Q: How does an antibody grip a site that combines greasy helix surfaces, acidic side chains and a basic tail? The target is a phage tail assembly protein from Pseudomonadota.

Target sequence: MSKQATAEVELDSPIKRDGGDVTTLTLRKPMSGELRGLSLADLLNLEVDAITRVLPRISTPVLTEQEARNMDPADLVACGGEISSFLLPKRLKG

Starting antibody Fv: VH: QVHLVQSGSELKKPGASVKVSCKASGYSLDDLLIKWVRQAPGQGLEWMGWILPILNLPAYAQGFTGRFVFSLDTSVDTAFLEISSLKTEDTGIYYCATIYIDDDDDDDDDGEVVDVWGRGTLVTVSS VL: QSVLTQPPSASGTPGQSVNISCSGSSSNIRHLYVYWYQQLPGTAPKLLIYRDNKRPSGVPDRFSGSKSDTSASLAISGLRSEDEADYYCATSPKTGIYTLFGGGTKLTVL

In silico complex, binder last:
Amino acid sequence: MSKQATAEVELDSPIKRDGGDVTTLTLRKPMSGELRGLSLADLLNLEVDAITRVLPRISTPVLTEQEARNMDPADLVACGGEISSFLLPKRLKG
Amino acid sequence: QVHLVQSGSELKKPGASVKVSCKASGYSLDDLLIKWVRQAPGQGLEWMGWILPILNLPAYAQGFTGRFVFSLDTSVDTAFLEISSLKTEDTGIYYCATIYIDDDDDDDDDGEVVDVWGRGTLVTVSS
Amino acid sequence: QSVLTQPPSASGTPGQSVNISCSGSSSNIRHLYVYWYQQLPGTAPKLLIYRDNKRPSGVPDRFSGSKSDTSASLAISGLRSEDEADYYCATSPKTGIYTLFGGGTKLTVL
Repeated sequence: MSKQATAEVELDSPIKRDGGDVTTLTLRKPMSGELRGLSLADLLNLEVDAITRVLPRISTPVLTEQEARNMDPADLVACGGEISSFLLPKRLKG
Repeated sequence: QVHLVQSGSELKKPGASVKVSCKASGYSLDDLLIKWVRQAPGQGLEWMGWILPILNLPAYAQGFTGRFVFSLDTSVDTAFLEISSLKTEDTGIYYCATIYIDDDDDDDDDGEVVDVWGRGTLVTVSS
Repeated sequence: QSVLTQPPSASGTPGQSVNISCSGSSSNIRHLYVYWYQQLPGTAPKLLIYRDNKRPSGVPDRFSGSKSDTSASLAISGLRSEDEADYYCATSPKTGIYTLFGGGTKLTVL
């Protein structure tokens, strides 16, 4: 099995958890099954609803839907940027 | 190597429509991502959105989701911006642009970034 | 959503150095790429700096970019009269798809 592409996002606003705050998310490139019910256009356009729905499917540690909906907007945009980057050919990412 | 050739100036009355063209040469339009940028007279640059030709997939910045339509004719490598129900505040220069990496084989340095802008199309909306 | 703030004007004399700042209304731009464009009078913008601090081929090394967590700066050394132009910062996620422009800085070389 090929190694999936991943990206790290260091959070500006750590996510609070009983066992210690989450300060970094590792995101993996979504596969077609993980995009089910989501629009590629919405993800490439950084639509908040699309990002918050895909994050629980691809993050480590695994986020809850509530945690994703409650993320600091700047951190959400950072995650959305990494997700969009997985979806475009390298030559288009000037 | 890529060139973006835009159509000429337009003078329109309020309520009319305009269609600005952006013809790509030196590269297939399918291999590009086309951005649209507006500049009102004496003002700064304003992002309008983009179109990804290989998927025929437009996206619009906030404020440009109504009267503005991006489209393509890939048979002649041309992207279009159509503005309907023109208003005087639509007066400005409209640019198409693309940015891409001109990658060398097996180069870890990602190749060179190429930034290309059309010369702009002046649209004047006046009663 | 966010606003990029640039000083509306800057000035210098030939041979001097100037810095043009770019700051976001949000607290942090460290997750974004910063681009700088030069627009000479009557012409289309031209890319000077991409991905915070890199120059395209053909841009002299007297143009340089830097970025902190909350702001970015374009430095121009060895000012020349032909550097008189409008300068725009822009931010984008790593894709380059979404671009938010600063309001622009008019540079005068006296």

A: It has to match each patch's chemistry at once. All structures and binding outcomes here are predictions from modelled interfaces, not measurements. Numbering is sequential along each chain. Binder residues are marked heavy or light, and the rest are the target's.

Q: The first step is heavy A59M/light R30S. Heavy A59, in CDR-H2, rests against N45, and light R30, in CDR-L1, forms a salt bridge with D12. Is the variant predicted to bind less well than the parent sequence?

A: Yes, far less well, and no reliable pose emerges. Serine cannot keep the salt bridge and methionine may crowd N45, but their effects cannot be separated.

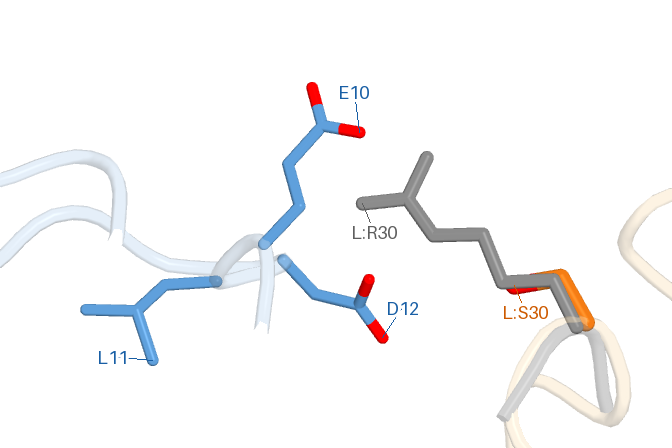
Light R30S, overlaid on the earlier pose near E10 and D12, with the old side chain gray, the new orange and target residues blue. Throughout, dashed lines are the polar contacts of just the one model drawn; only those that persist from model to model count as bonds in the text.

Q: Heavy I101, in CDR-H3, lies against R91, and their backbones hydrogen-bond. Can heavy I101F out-bind the parent sequence?

A: No, it is predicted to fall short. Phenylalanine only grazes R91 and the backbone bond disappears, perhaps because the rigid ring fits poorly beside the tail.

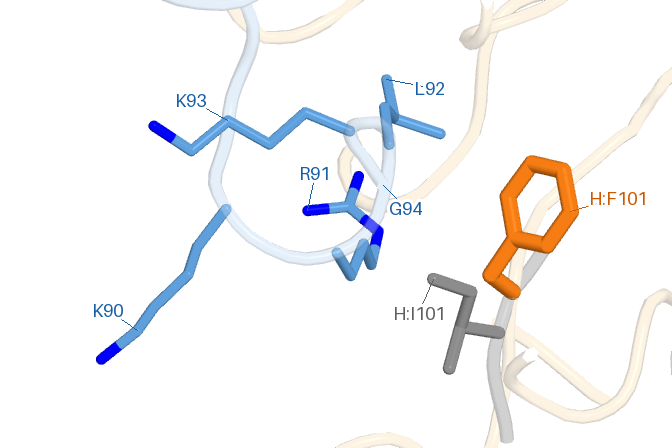
Heavy I101F beside target residues K90 to G94.

Q: Heavy D31, in CDR-H1, also holds R91, through a backbone hydrogen bond. Would swapping to heavy D31E/I101N improve our hit?

A: No, it is a lateral change in the predictions. Glutamate only brushes R91 and L92, while asparagine keeps isoleucine's bond and packing with R91. Heavy 101 apparently need not be hydrophobic, though new light-chain bonds to G94 could mask a cost.

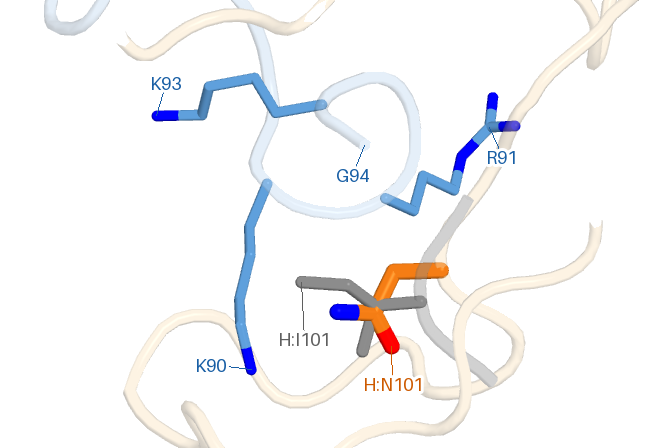
Heavy I101N with R91 and neighbouring tail residues.

Q: Light T95, in CDR-L3, nestles against S84, S85 and L88. Does light T95K reduce predicted affinity?

A: Yes, it does. Lysine gains a salt bridge with E82 and keeps S85, but leaves S84 and L88, and heavy I101 loses R91. The added charge pair seems not to repay the lost fit.

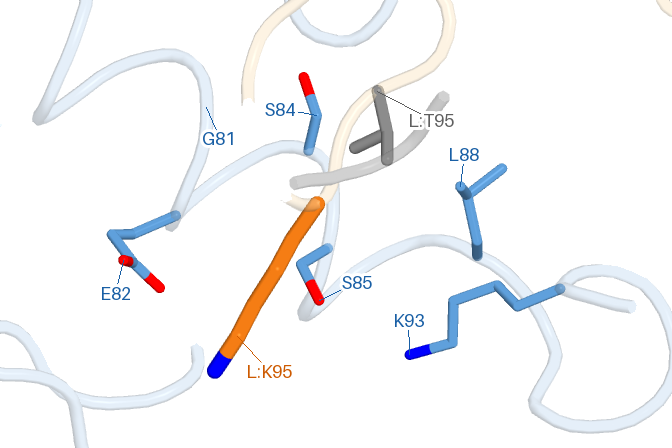
Light T95K near E82, S84, S85 and L88.

Q: Should I prioritize light R30H, replacing the arginine that pairs with D12?

A: No, predicted binding falls. Histidine makes no lasting contact, and light N28 and H31 lose hydrogen bonds to D12 and E10. Arginine's reach and charge probably steady this loop.

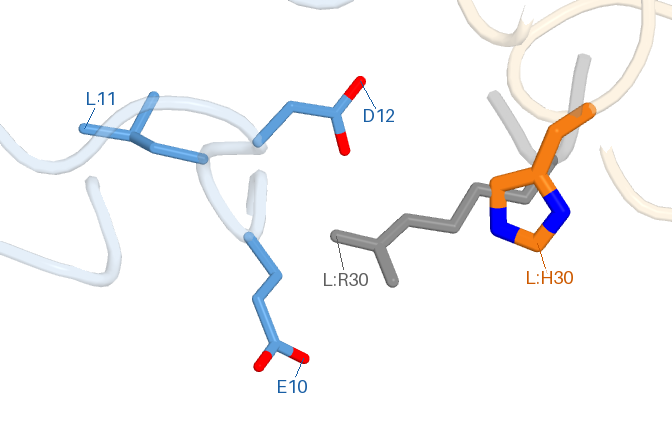
Light R30H beside E10, L11 and D12.

Q: Light Y35 touches G94 and bonds to its backbone, while light I97 lies against L44 and L88. Does light Y35N/I97K bind less well?

A: Yes, it is predicted to be far weaker, with no dependable pose. Asparagine may be too short to reach G94, and lysine would put charge among leucines. Either could be responsible.

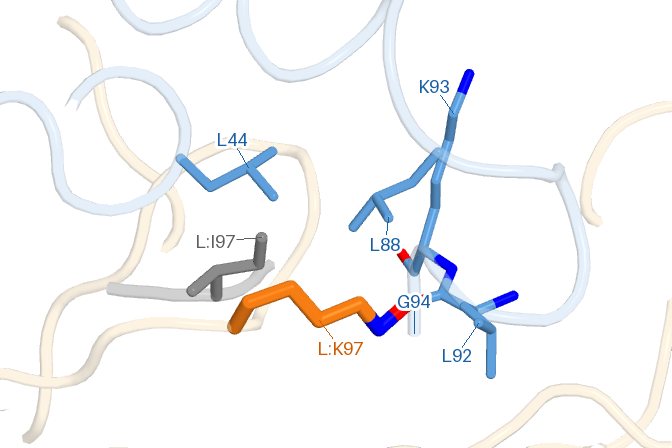
Light I97K near L44, L88 and the target's tail.

Q: Light R51, in CDR-L2, bonds to the K93 backbone, and light P93, in CDR-L3, sits against L46. Can light R51I/P93L out-bind the parent sequence?

A: No, it falls short in the model. Isoleucine holds nothing steadily, leucine merely skims L44, G81 and S84, and the pose shifts, with CDR-H3 losing contacts to R91 and G94. Losing either the hydrogen-bond donor or proline's stiffness could explain it.

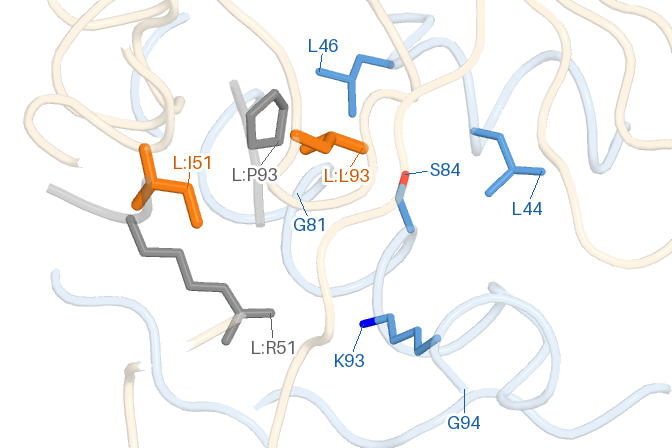
Light R51I/P93L with L44, L46, G81, S84, K93 and G94.

Q: Heavy W50, in CDR-H2, covers L44, and light T95 meets S84, S85 and L88. Would heavy W50T/light T95W improve our hit?

A: No, it is a predicted setback, and the pose is uncertain. It may leave a gap over L44, crowd the helix at S84, or both.

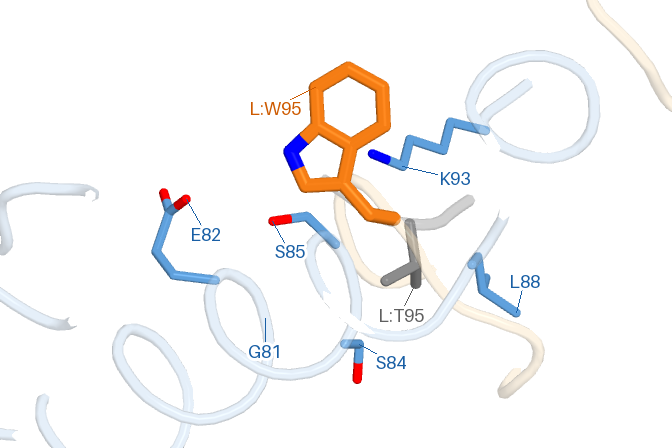
Light T95W near S84, S85 and L88.

Q: Heavy I99, in CDR-H3, contacts G94, and light Y98, in CDR-L3, just brushes L46. Does heavy I99L/light Y98V reduce affinity?

A: No, it raises predicted affinity, and this becomes the parent sequence. Leucine keeps G94, heavy I101 now reaches it too, and valine has no persistent contact. The tail may seat better, but these small changes explain little, and neither substitution can take the credit.

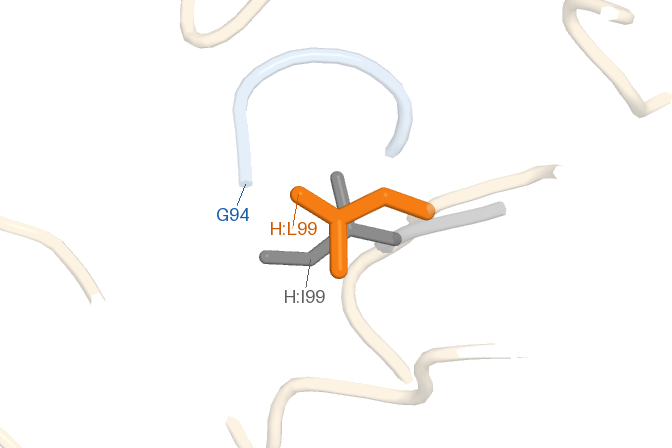
Heavy I99L beside G94.

Q: Light H31, in CDR-L1, hydrogen-bonds to D12 and rests on A78. Should I prioritize light H31R?

A: Yes, predicted binding rises, so it joins the parent sequence. Arginine forms salt bridges with D12 and D75, bonds to the E10 backbone, and lies along A74 and A78. Its long, positive side chain likely suits this acidic patch by spanning loop and helix.

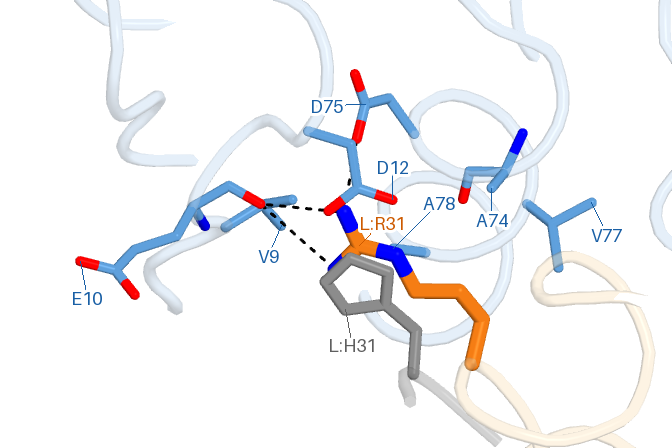
Light H31R among E10, D12, A74, D75 and A78.

Q: Heavy L55, in CDR-H2, hardly reaches L40. Does heavy L55W bind less well?

A: No, about as well in the prediction, and the parent sequence stays. Tryptophan settles against L40 and P89, but the contacts do not explain why that brings no gain.

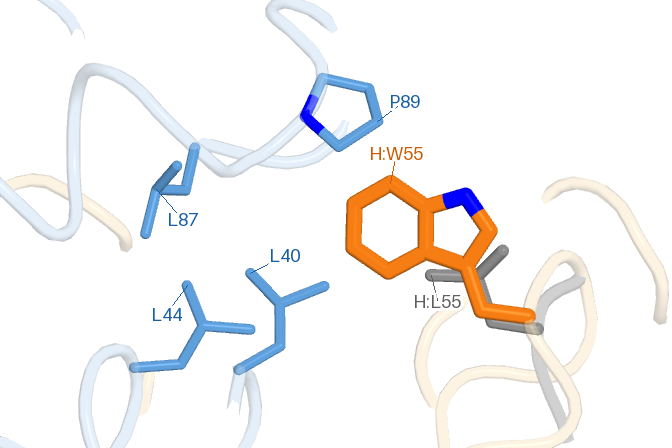
Heavy L55W near L40, L44, L87 and P89.

Q: Heavy L33, in CDR-H1, now only grazes L88 and L92. Can heavy L33G out-bind the parent sequence?

A: No, the predictions roughly tie, so leucine stays. Glycine has no stable contact, and heavy D31 and I101 lose R91. New packing of heavy L52 against L88 may compensate.

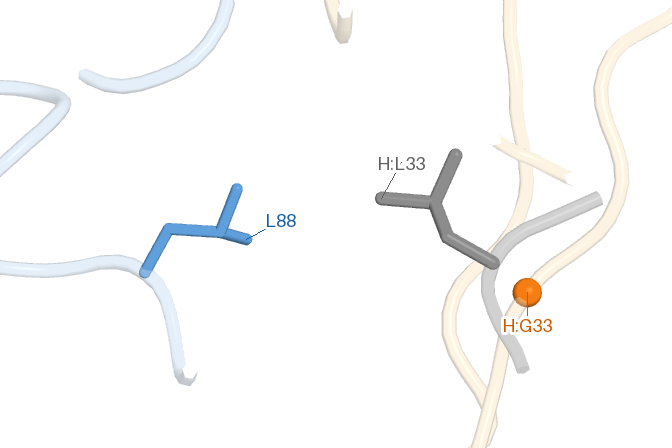
Heavy L33G near L88.

Q: Heavy I101 still has its packing and backbone bond with R91. Would heavy I101R improve our hit?

A: Yes, it is a predicted improvement and is carried forward. Arginine keeps both and adds a hydrogen bond to the K93 backbone, while light R51 trades that backbone for contact with G94. Although the tail is basic, its backbone carbonyls can welcome a flexible donor, which probably explains the gain.

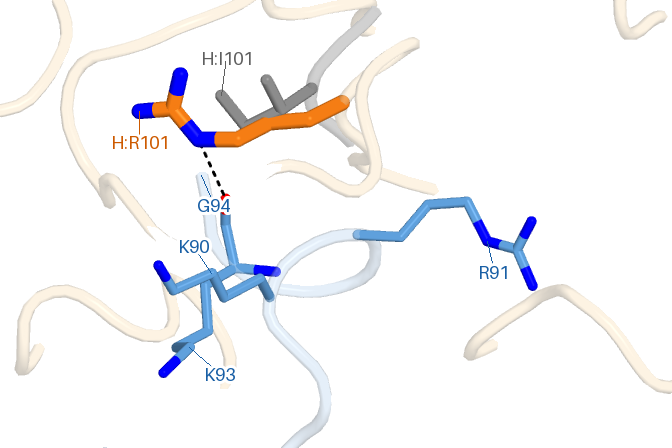
Heavy I101R with K90, R91, K93 and G94.

Q: Heavy L55 skims L40, and light G96, in CDR-L3, skims G94. Does heavy L55W/light G96A reduce affinity?

A: Yes, in the prediction it does. Tryptophan just brushes L44 and L87, alanine still only grazes G94, and light Y35 and T95 lose tail contacts. Heavy L55W alone was neutral, which suggests the loop needs glycine's flexibility, but the parent sequence has changed since.

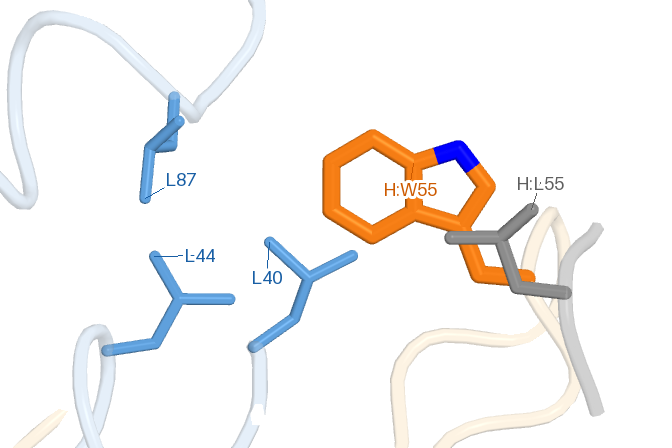
Heavy L55W near L40, L44 and L87.

Q: Heavy L33 still lightly touches L88 and L92. With heavy R101 present, should I prioritize heavy L33G?

A: No, predicted binding now falls. Glycine scarcely meets L92, and heavy D106 loses a backbone hydrogen bond with K90. Both glycine variants lose tail contacts, so leucine may support them indirectly, and this time no new packing compensates.

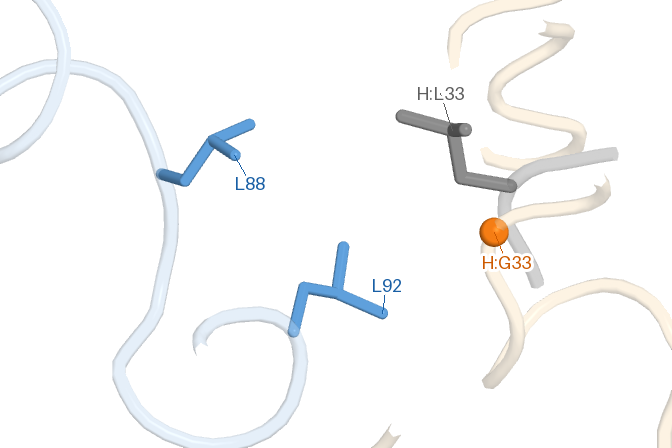
Heavy L33G near L88 and L92.

Q: Which design is best overall?

A: The one carrying heavy I99L/I101R and light H31R/Y98V. It is predicted to bind far better than the start, with a confidently modelled interface.

Final sequence: VH: QVHLVQSGSELKKPGASVKVSCKASGYSLDDLLIKWVRQAPGQGLEWMGWILPILNLPAYAQGFTGRFVFSLDTSVDTAFLEISSLKTEDTGIYYCATLYRDDDDDDDDDGEVVDVWGRGTLVTVSS VL: QSVLTQPPSASGTPGQSVNISCSGSSSNIRRLYVYWYQQLPGTAPKLLIYRDNKRPSGVPDRFSGSKSDTSASLAISGLRSEDEADYYCATSPKTGIVTLFGGGTKLTVL

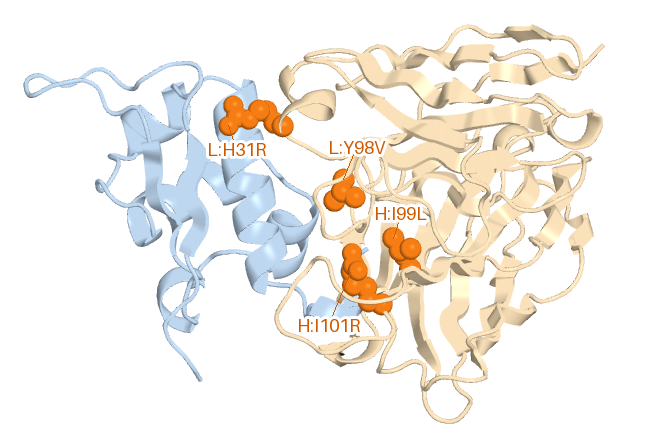
The final complex, with the target pale blue, the binder pale orange and side chains that differ from the start as orange spheres.

Q: What does this target want from a binder?

A: The predictions favor long, positive side chains at light 30 and 31, facing D12 and D75. Along the tail, they favor arginine at heavy 101 for backbone bonding, in a design where heavy L99 and light Y35 and R51 surround G94, and heavy D31 and D108 pair with R91 and K93. On the helices, they favor keeping compact light T95 by S84 and L88, with hydrophobic heavy W50 and light I97 over L44 and light P93 on L46, though those last three changed only in paired substitutions.

They argue against phenylalanine at heavy 101, lysine at light 95 and shortening light R30. Extra bulk at heavy 55 brings no predicted gain, and even a marginal contact such as heavy L33 can be costly to remove.